# Fitting a helical minibinder to the loops of a GAF domain

A protein surface built largely from loops poses a mixed chemical problem. Its nonpolar side chains need covering, yet they lie among backbone groups and polar side chains that give up water reluctantly unless offered another partner. The target here, a GAF domain-containing protein from Sphingomonas, presented such a site to a 79-residue minibinder. All structures and binding effects described below were computed, not measured.

Target sequence: MARSLLHFLRPAPADPLKPLREDLALGRSVASVVEALRTHARTLTAADGITLIERRGDEVHYLTEDAISPLWTGQSFPLRMCVSGMAMVARAPIVIPDVSEDKRVPLNLYLATFIRSMVMVPIGHGEPLIAMGVYWREPAPIAAATISTLTRVAELAADALDRIGDPPPSRQAA

Starting binder: MKELIEELKEELKEVFKQFEKVMRKIIKELKEKEEKDDDDDEEIEELLYQAEFVIAHFEHRLRKIFRNYLKKFKEEKKQ

Computed backbone of the complex, before any changes:
């Protein structure tokens, strides 16, 4: 028999962003921000995959992923030919409910994967140098709640990147 | 052990099937752009870049499939 008074003492409903915030608060490097996103973002959006992508001059580099099948980790692409580059240059998310119907998509590359819908989210205040791709295996409208969650995730990660760019005065061996 | 090999075979079959489908599509698109007798050099170049990236992705998937198989093989031998 459940005790009704004990459920009154239960913690508030889970904040799904709390584990991400905690990992971001502990991070001291861009790599730690990227790993925190890799660890948590897929579950937060019920995505079939995510990628973390870094701009490197006129190219983008796929740093890491969490996905139902392999994507592009370790590969680089010209900035102008990929959705991640477009999102970072535009400083705005790119929402693609159907990759087969969006001319911004290098479609043959995406058809070689499971990806059929996506959001590409630039990360960083000012000039974003990181992007997070969020992917699903079916074409579908992307829910407003999902966009809201991704906006919050990007803000938290951007704040963490700012803290790293202005580190505390203490020094630590590399 | 024969279970692991059959799993590997099915994974490879799916990857090869998908690769063939995408490459056929690229070839078809290249033929269509040549037939237009239009100044489409930038579009043809983009299709050729897409082909290169599809090939790189296929290589990556194959390497990962065999790496995962090797990992499972080592785990089964340790039991």
């Amino acid at each position: 028999m459940a005790r009704s008074l004990l459920h009154f003492l239960r913690p508030a409903p889970a904040d799904p962003l709390k584990p991400l915030r905690e990992d971001l608060a502990l991070g001291r490097s861009v790599a730690s921000v990227v790993e925190a996103l890799r660890t948590h973002a897929r579950t937060l959006t019920a995505a079939d995959g995510i990628t973390l992508i870094e701009r490197r001059g006129d190219e983008v580099h796929y740093l890491t992923e969490d996905a139902i099948s392999p994507l592009w980790t370790g590969q680089s692409f010209p900035l102008r030919m990929c959705v991640s580059g477009m999102a970072m240059v535009a400083r705005a998310p790119i929402v693609i409910p159907d990759v087969s119907e969006d001319k911004r998509v290098p479609l043959n590359l995406y058809l070689a994967t499971f990806i059929r819908s996506m959001v590409m989210v630039p990360i960083g205040h000012g000039e974003p140098l990181i992007a997070m791709g969020v992917y699903w295996r079916e074409p579908a409208p992307i829910a407003a709640a999902t966009i809201s969650t991704l906006t919050r995730v990007a803000e938290l990660a951007a704040d963490a990147l700012d803290r790293i760019g202005d580190p505390p005065p203490s020094r630590q061996a590399a | 052990m024969k279970e692991l090999i059959e799993e590997l075979k099915e994974e490879l079959k799916e990857v090869f099937k998908q690769f063939e489908k995408v490459m056929r599509k690229i070839i078809k698109e290249l033929k269509e752009k040549e037939e237009k007798d239009d100044d489409d050099d930038e579009e043809i170049e983009e299709l050729l870049y897409q082909a290169e990236f599809v090939i790189a992705h296929f290589e990556h998937r194959l390497r990962k499939i065999f790496r995962n198989y090797l990992k499972k093989f080592k785990e089964e031998k340790k039991q």

Two binder helices met the site. Helix 1 lay against the target's Asn108, Leu111 and Ala112. Helix 2 ran from the target's Met81, across Phe77 and Leu109, to the loop holding Pro70, Leu71 and Trp72. Each step made one or two substitutions in the template, meaning the best design up to that point.

Step 1. The call for Phe19His was that predicted binding stayed flat. Neither the phenylalanine nor the more polar histidine kept a steady hold on the target from this helix 1 position, so there was probably little to lose. The template kept Phe19.

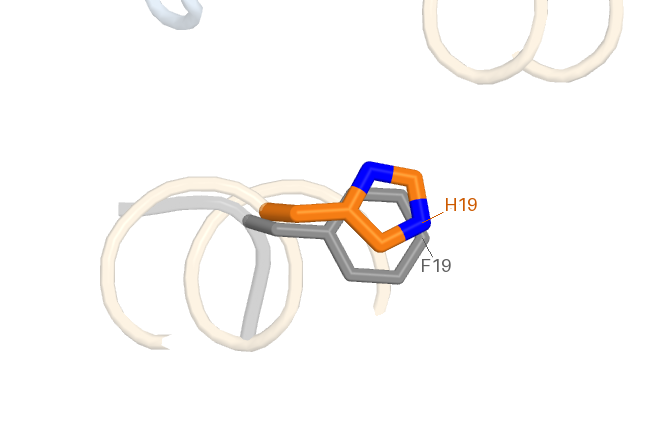
Phe19His, with no target residue near enough to draw; close-ups show the old side chain in gray, the new one in orange and target residues in blue. Only one of the repeated predictions is pictured each time, with dashes for its possible hydrogen bonds; the text goes by what most predictions agree on, which may be fewer bonds.

Step 2. With His57Ser in place, the target was predicted to be engaged far less well than by the template. From helix 2, histidine had hydrogen-bonded to the backbone of the target's Leu71 and nestled against Leu71, Trp72, Ala112 and Thr113. The variant could not be placed reliably on the target. Serine was probably too small to bridge those two loops, and His57 stayed.

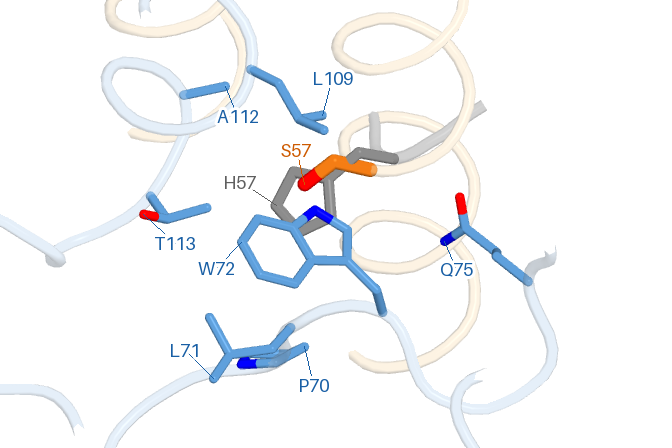
His57Ser laid onto the earlier design's pose, among target residues including Leu71, Trp72, Ala112 and Thr113.

Step 3. Once His60Arg+Lys64Trp was made in helix 2, binding was likely to be better. His60 had only grazed the target, whereas arginine formed a salt bridge with the target's Glu65, hydrogen-bonded to its Leu71 backbone and rested on its Pro70. Trp64 covered that proline as lysine had, but offered a broad aromatic face, often a good match for a proline ring. The binder's His57 and Phe58 also gained contacts with target Ala112. The benefit could not be assigned to either substitution alone, and both entered the template.

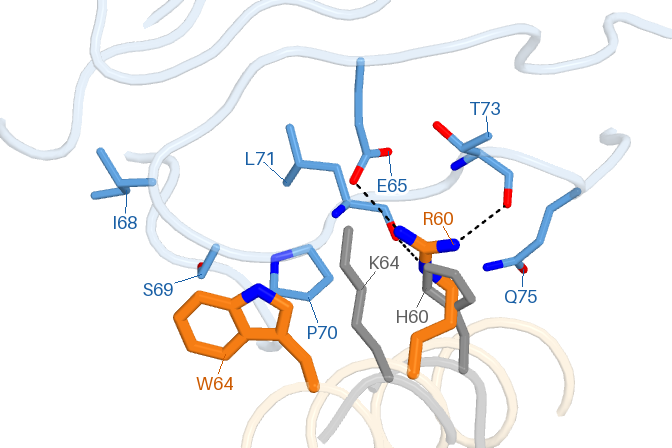
His60Arg+Lys64Trp beside target residues including Glu65, Pro70 and Leu71.

Step 4. The predicted interface for Gln18Arg+Ile26His was far worse than the template's. On helix 1, Gln18 had hydrogen-bonded to the target backbone at Leu111 and Ala112, while Ile26 had leaned on target Asn108. No dependable bound arrangement emerged for the variant. A bulky arginine may have fitted poorly, or histidine may have spoiled the isoleucine's packing, but the pair did not separate these possibilities. Both were dropped.

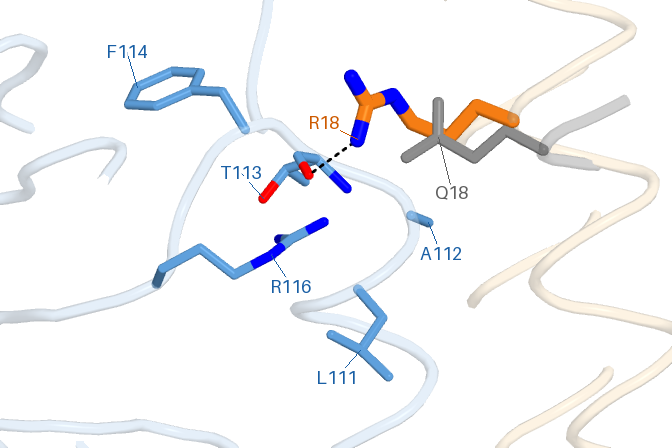
Gln18Arg near target residues including Leu111, Ala112 and Arg116.

Step 5. For Arg60Asp, the computed verdict was that binding fell sharply. Arginine had reached the target's Glu65, Pro70 and Leu71, and with aspartate the binder found no convincing position. A plausible reason was that a negative charge now faced the target's negative Glu65, turning attraction into repulsion. The template retained Arg60.

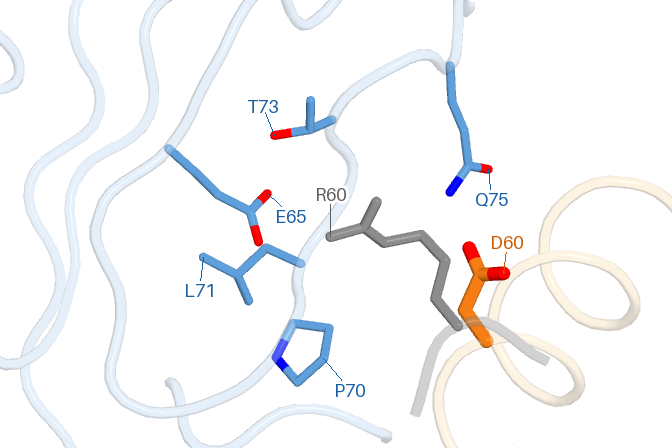
Arg60Asp with the target's Glu65, Pro70, Leu71, Thr73 and Gln75.

Step 6. Carrying Leu47Phe, the binder was expected to engage the target less well than the template did. Both side chains merely brushed target Asn108 from helix 2, but contacts shifted elsewhere. The target's Met81 traded the binder's Glu46 and Tyr49 for Gln50 and Phe53, binder Val54 lost target Ala112, and binder Trp64 gained target Ser69. The larger ring may have changed how the helix sat, though its own contacts did not explain the loss. Leu47 remained.

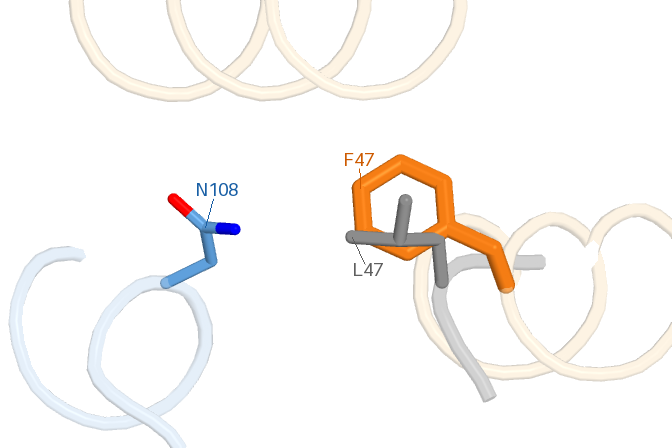
Leu47Phe beside the target's Asn108.

Step 7. When Glu46Asp was made, binding was likely to be comparable. The shorter acid on helix 2 preserved a salt bridge with the target's Arg80 but no longer lay against its Met81, which picked up the binder's Phe53. Side-chain length seemed to matter little while the charge was preserved. The template kept Glu46.

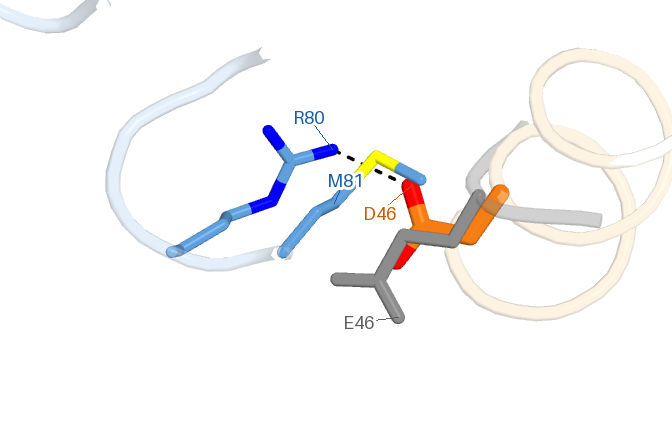
Glu46Asp with the target's Arg80 and Met81.

Step 8. The modelled interface for Arg61Met was better than the template's. Both residues lay against target Pro70 from helix 2, but methionine's flexible, uncharged chain may have suited that nonpolar ring better. Nearby, the binder's His57 exchanged hydrogen bonds to the target backbone at Leu71 and Ala112 for one at Pro70. Binder Trp64 gained contact with target Ser69, and binder Gln18 lost its bond to target Ala112. Met61 was carried forward.

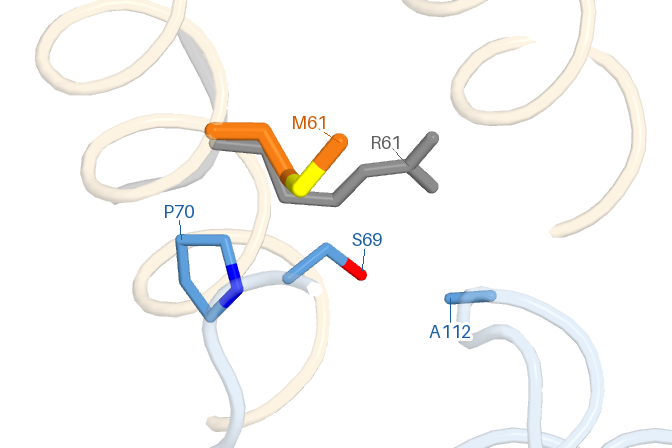
Arg61Met with the target's Ser69, Pro70 and Ala112.

Step 9. The prediction for Glu29Lys+Arg60Val was that binding held about level. On helix 1, lysine lost the hydrogen bond that Glu29 had made to target Asn108, and the binder's Lys25 lost its own. Valine still touched the target's Pro70 but gave up the links to Glu65 and Leu71. These losses did not explain the even result, but they suggested that the salt bridge was dispensable, at least in this combination. Neither substitution was kept.

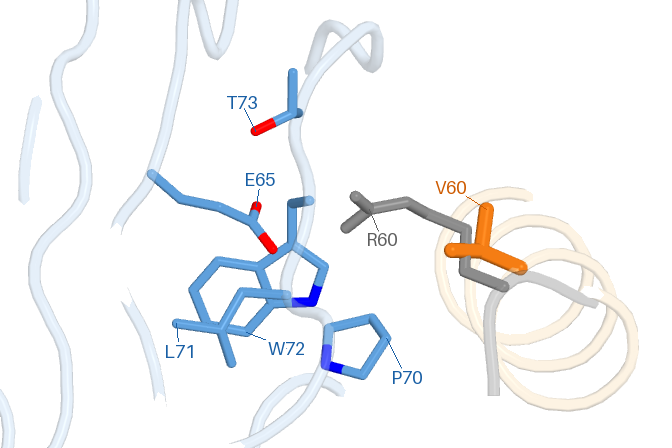
Arg60Val near target residues including Glu65, Pro70 and Leu71.

Step 10. With Phe53Val in place, predicted engagement was about as good as the template's. In the middle of helix 2, the ring had spread over the target's Trp72, Gln75, Ser76, Phe77 and Leu109. Valine held on to Phe77 and Leu109, while binder Tyr49 gained a hydrogen bond to the target's Ser76 backbone. Covering the nonpolar center of this patch may have been enough. Phe53 stayed.

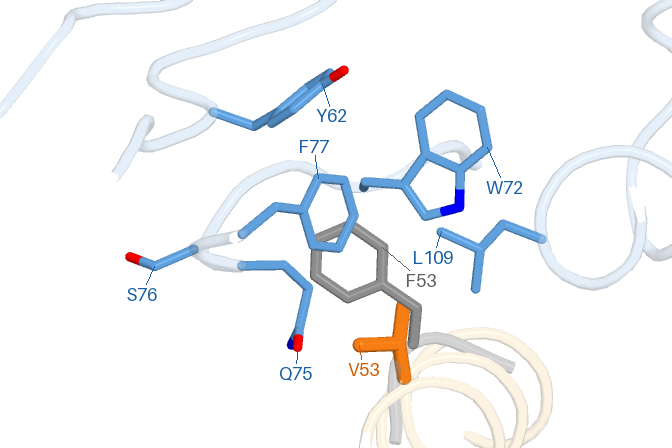
Phe53Val among target residues including Trp72, Phe77 and Leu109.

Step 11. After Glu29Tyr+Arg60Gln, binding was likely to be far poorer. The original residues had bonded to the target's Asn108, Glu65 and Leu71, and the variant had no trustworthy placement. Since step 9 had given up the same bonds without penalty, their loss alone was an unlikely cause. Tyrosine's bulk or a poorly satisfied glutamine may have been responsible, and the template was left unchanged.

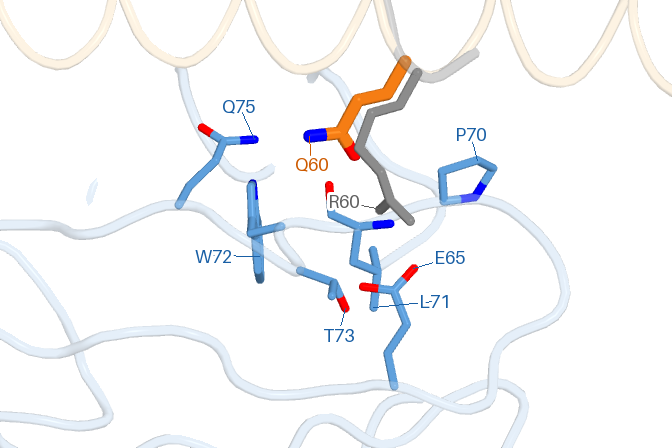
Arg60Gln near target residues including Glu65, Pro70 and Leu71.

Step 12. The interface computed for Gln18Lys improved on the template's. Glutamine's hydrogen bond to the target's Leu111 backbone gave way to lysine packing against Ala112. On helix 2, Gln50 gained contact with target Phe77, and His57 with target Trp72. The slender lysine may have let both helices settle more favorably. It also made positive charge at position 18 an unlikely sole explanation for step 4. Lys18 joined the template.

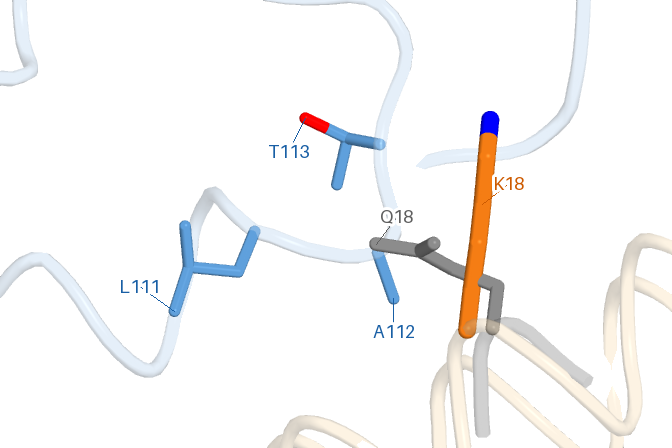
Gln18Lys with the target's Leu111, Ala112 and Thr113.

Step 13. The call for Lys25Arg was no real change in predicted binding. Both helix 1 residues hydrogen-bonded to the target's Asn108 and lay along its Leu111, and binder Val54 added a contact with target Leu109. Either long chain tipped with a hydrogen-bond donor appeared to serve, so Lys25 remained.

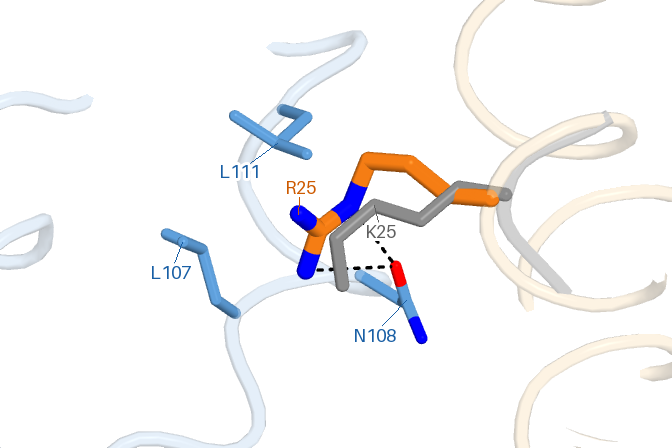
Lys25Arg with the target's Leu107, Asn108 and Leu111.

Step 14. With Tyr49Phe, the binder was expected to engage the target as well as the template did. Both rings rested on the target's Phe77 and Pro78 from helix 2, suggesting that the hydroxyl group added little. The template kept Tyr49.

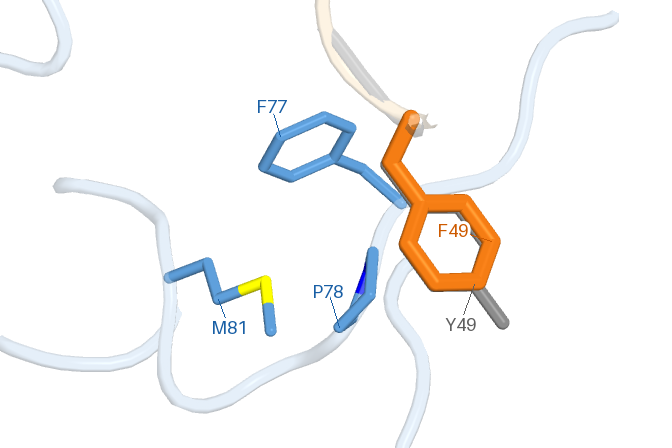
Tyr49Phe with the target's Phe77, Pro78 and Met81.

Step 15. When Phe19His was tried on the updated template, binding was likely to be comparable. This time histidine touched target Ala112, where phenylalanine had no lasting contact, and binder Arg60 gained packing against target Leu71. The added contacts brought no clear benefit, and Phe19 stayed.

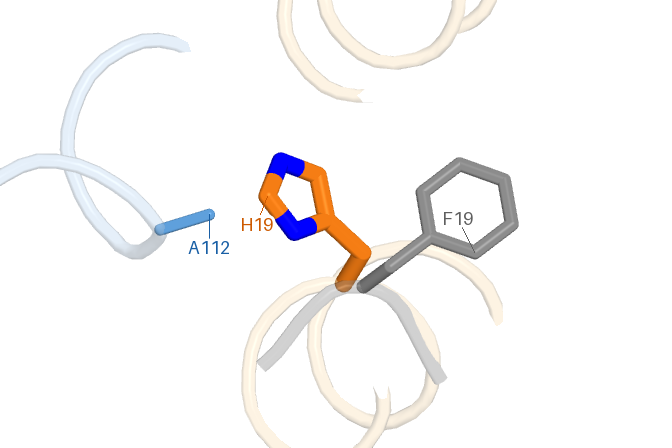
Phe19His beside the target's Ala112.

The best design overall came from step 12 and carried Gln18Lys+His60Arg+Arg61Met+Lys64Trp. It was predicted to bind far better than the starting design, and its interface was modelled with confidence.

Final binder: MKELIEELKEELKEVFKKFEKVMRKIIKELKEKEEKDDDDDEEIEELLYQAEFVIAHFERMLRWIFRNYLKKFKEEKKQ

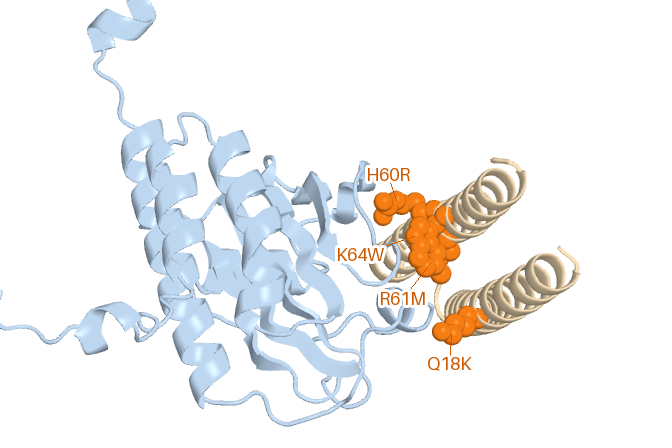
The final complex, with the target in pale blue, the binder in pale orange and the side chains that differ from the start as orange spheres.

For this target, the predictions favored a close fit around its Pro70 loop. On the binder, that meant histidine at 57 to bridge toward target Ala112, methionine at 61 and tryptophan at 64 to cover the proline, and arginine at 60 to reach target Glu65. The last two were introduced only together, and valine at 60 was tolerated alongside Lys29. Further along helix 2, the predictions accepted either a ring or a smaller nonpolar side chain at 53, either aromatic tried at 49, and either acid at 46 near target Arg80. On helix 1, they preferred lysine to glutamine at 18 and accepted lysine or arginine at 25, facing target Asn108. They argued against shrinking binder position 57 to serine, placing aspartate at 60 or enlarging 47 to phenylalanine, and against the pairs Gln18Arg+Ile26His and Glu29Tyr+Arg60Gln.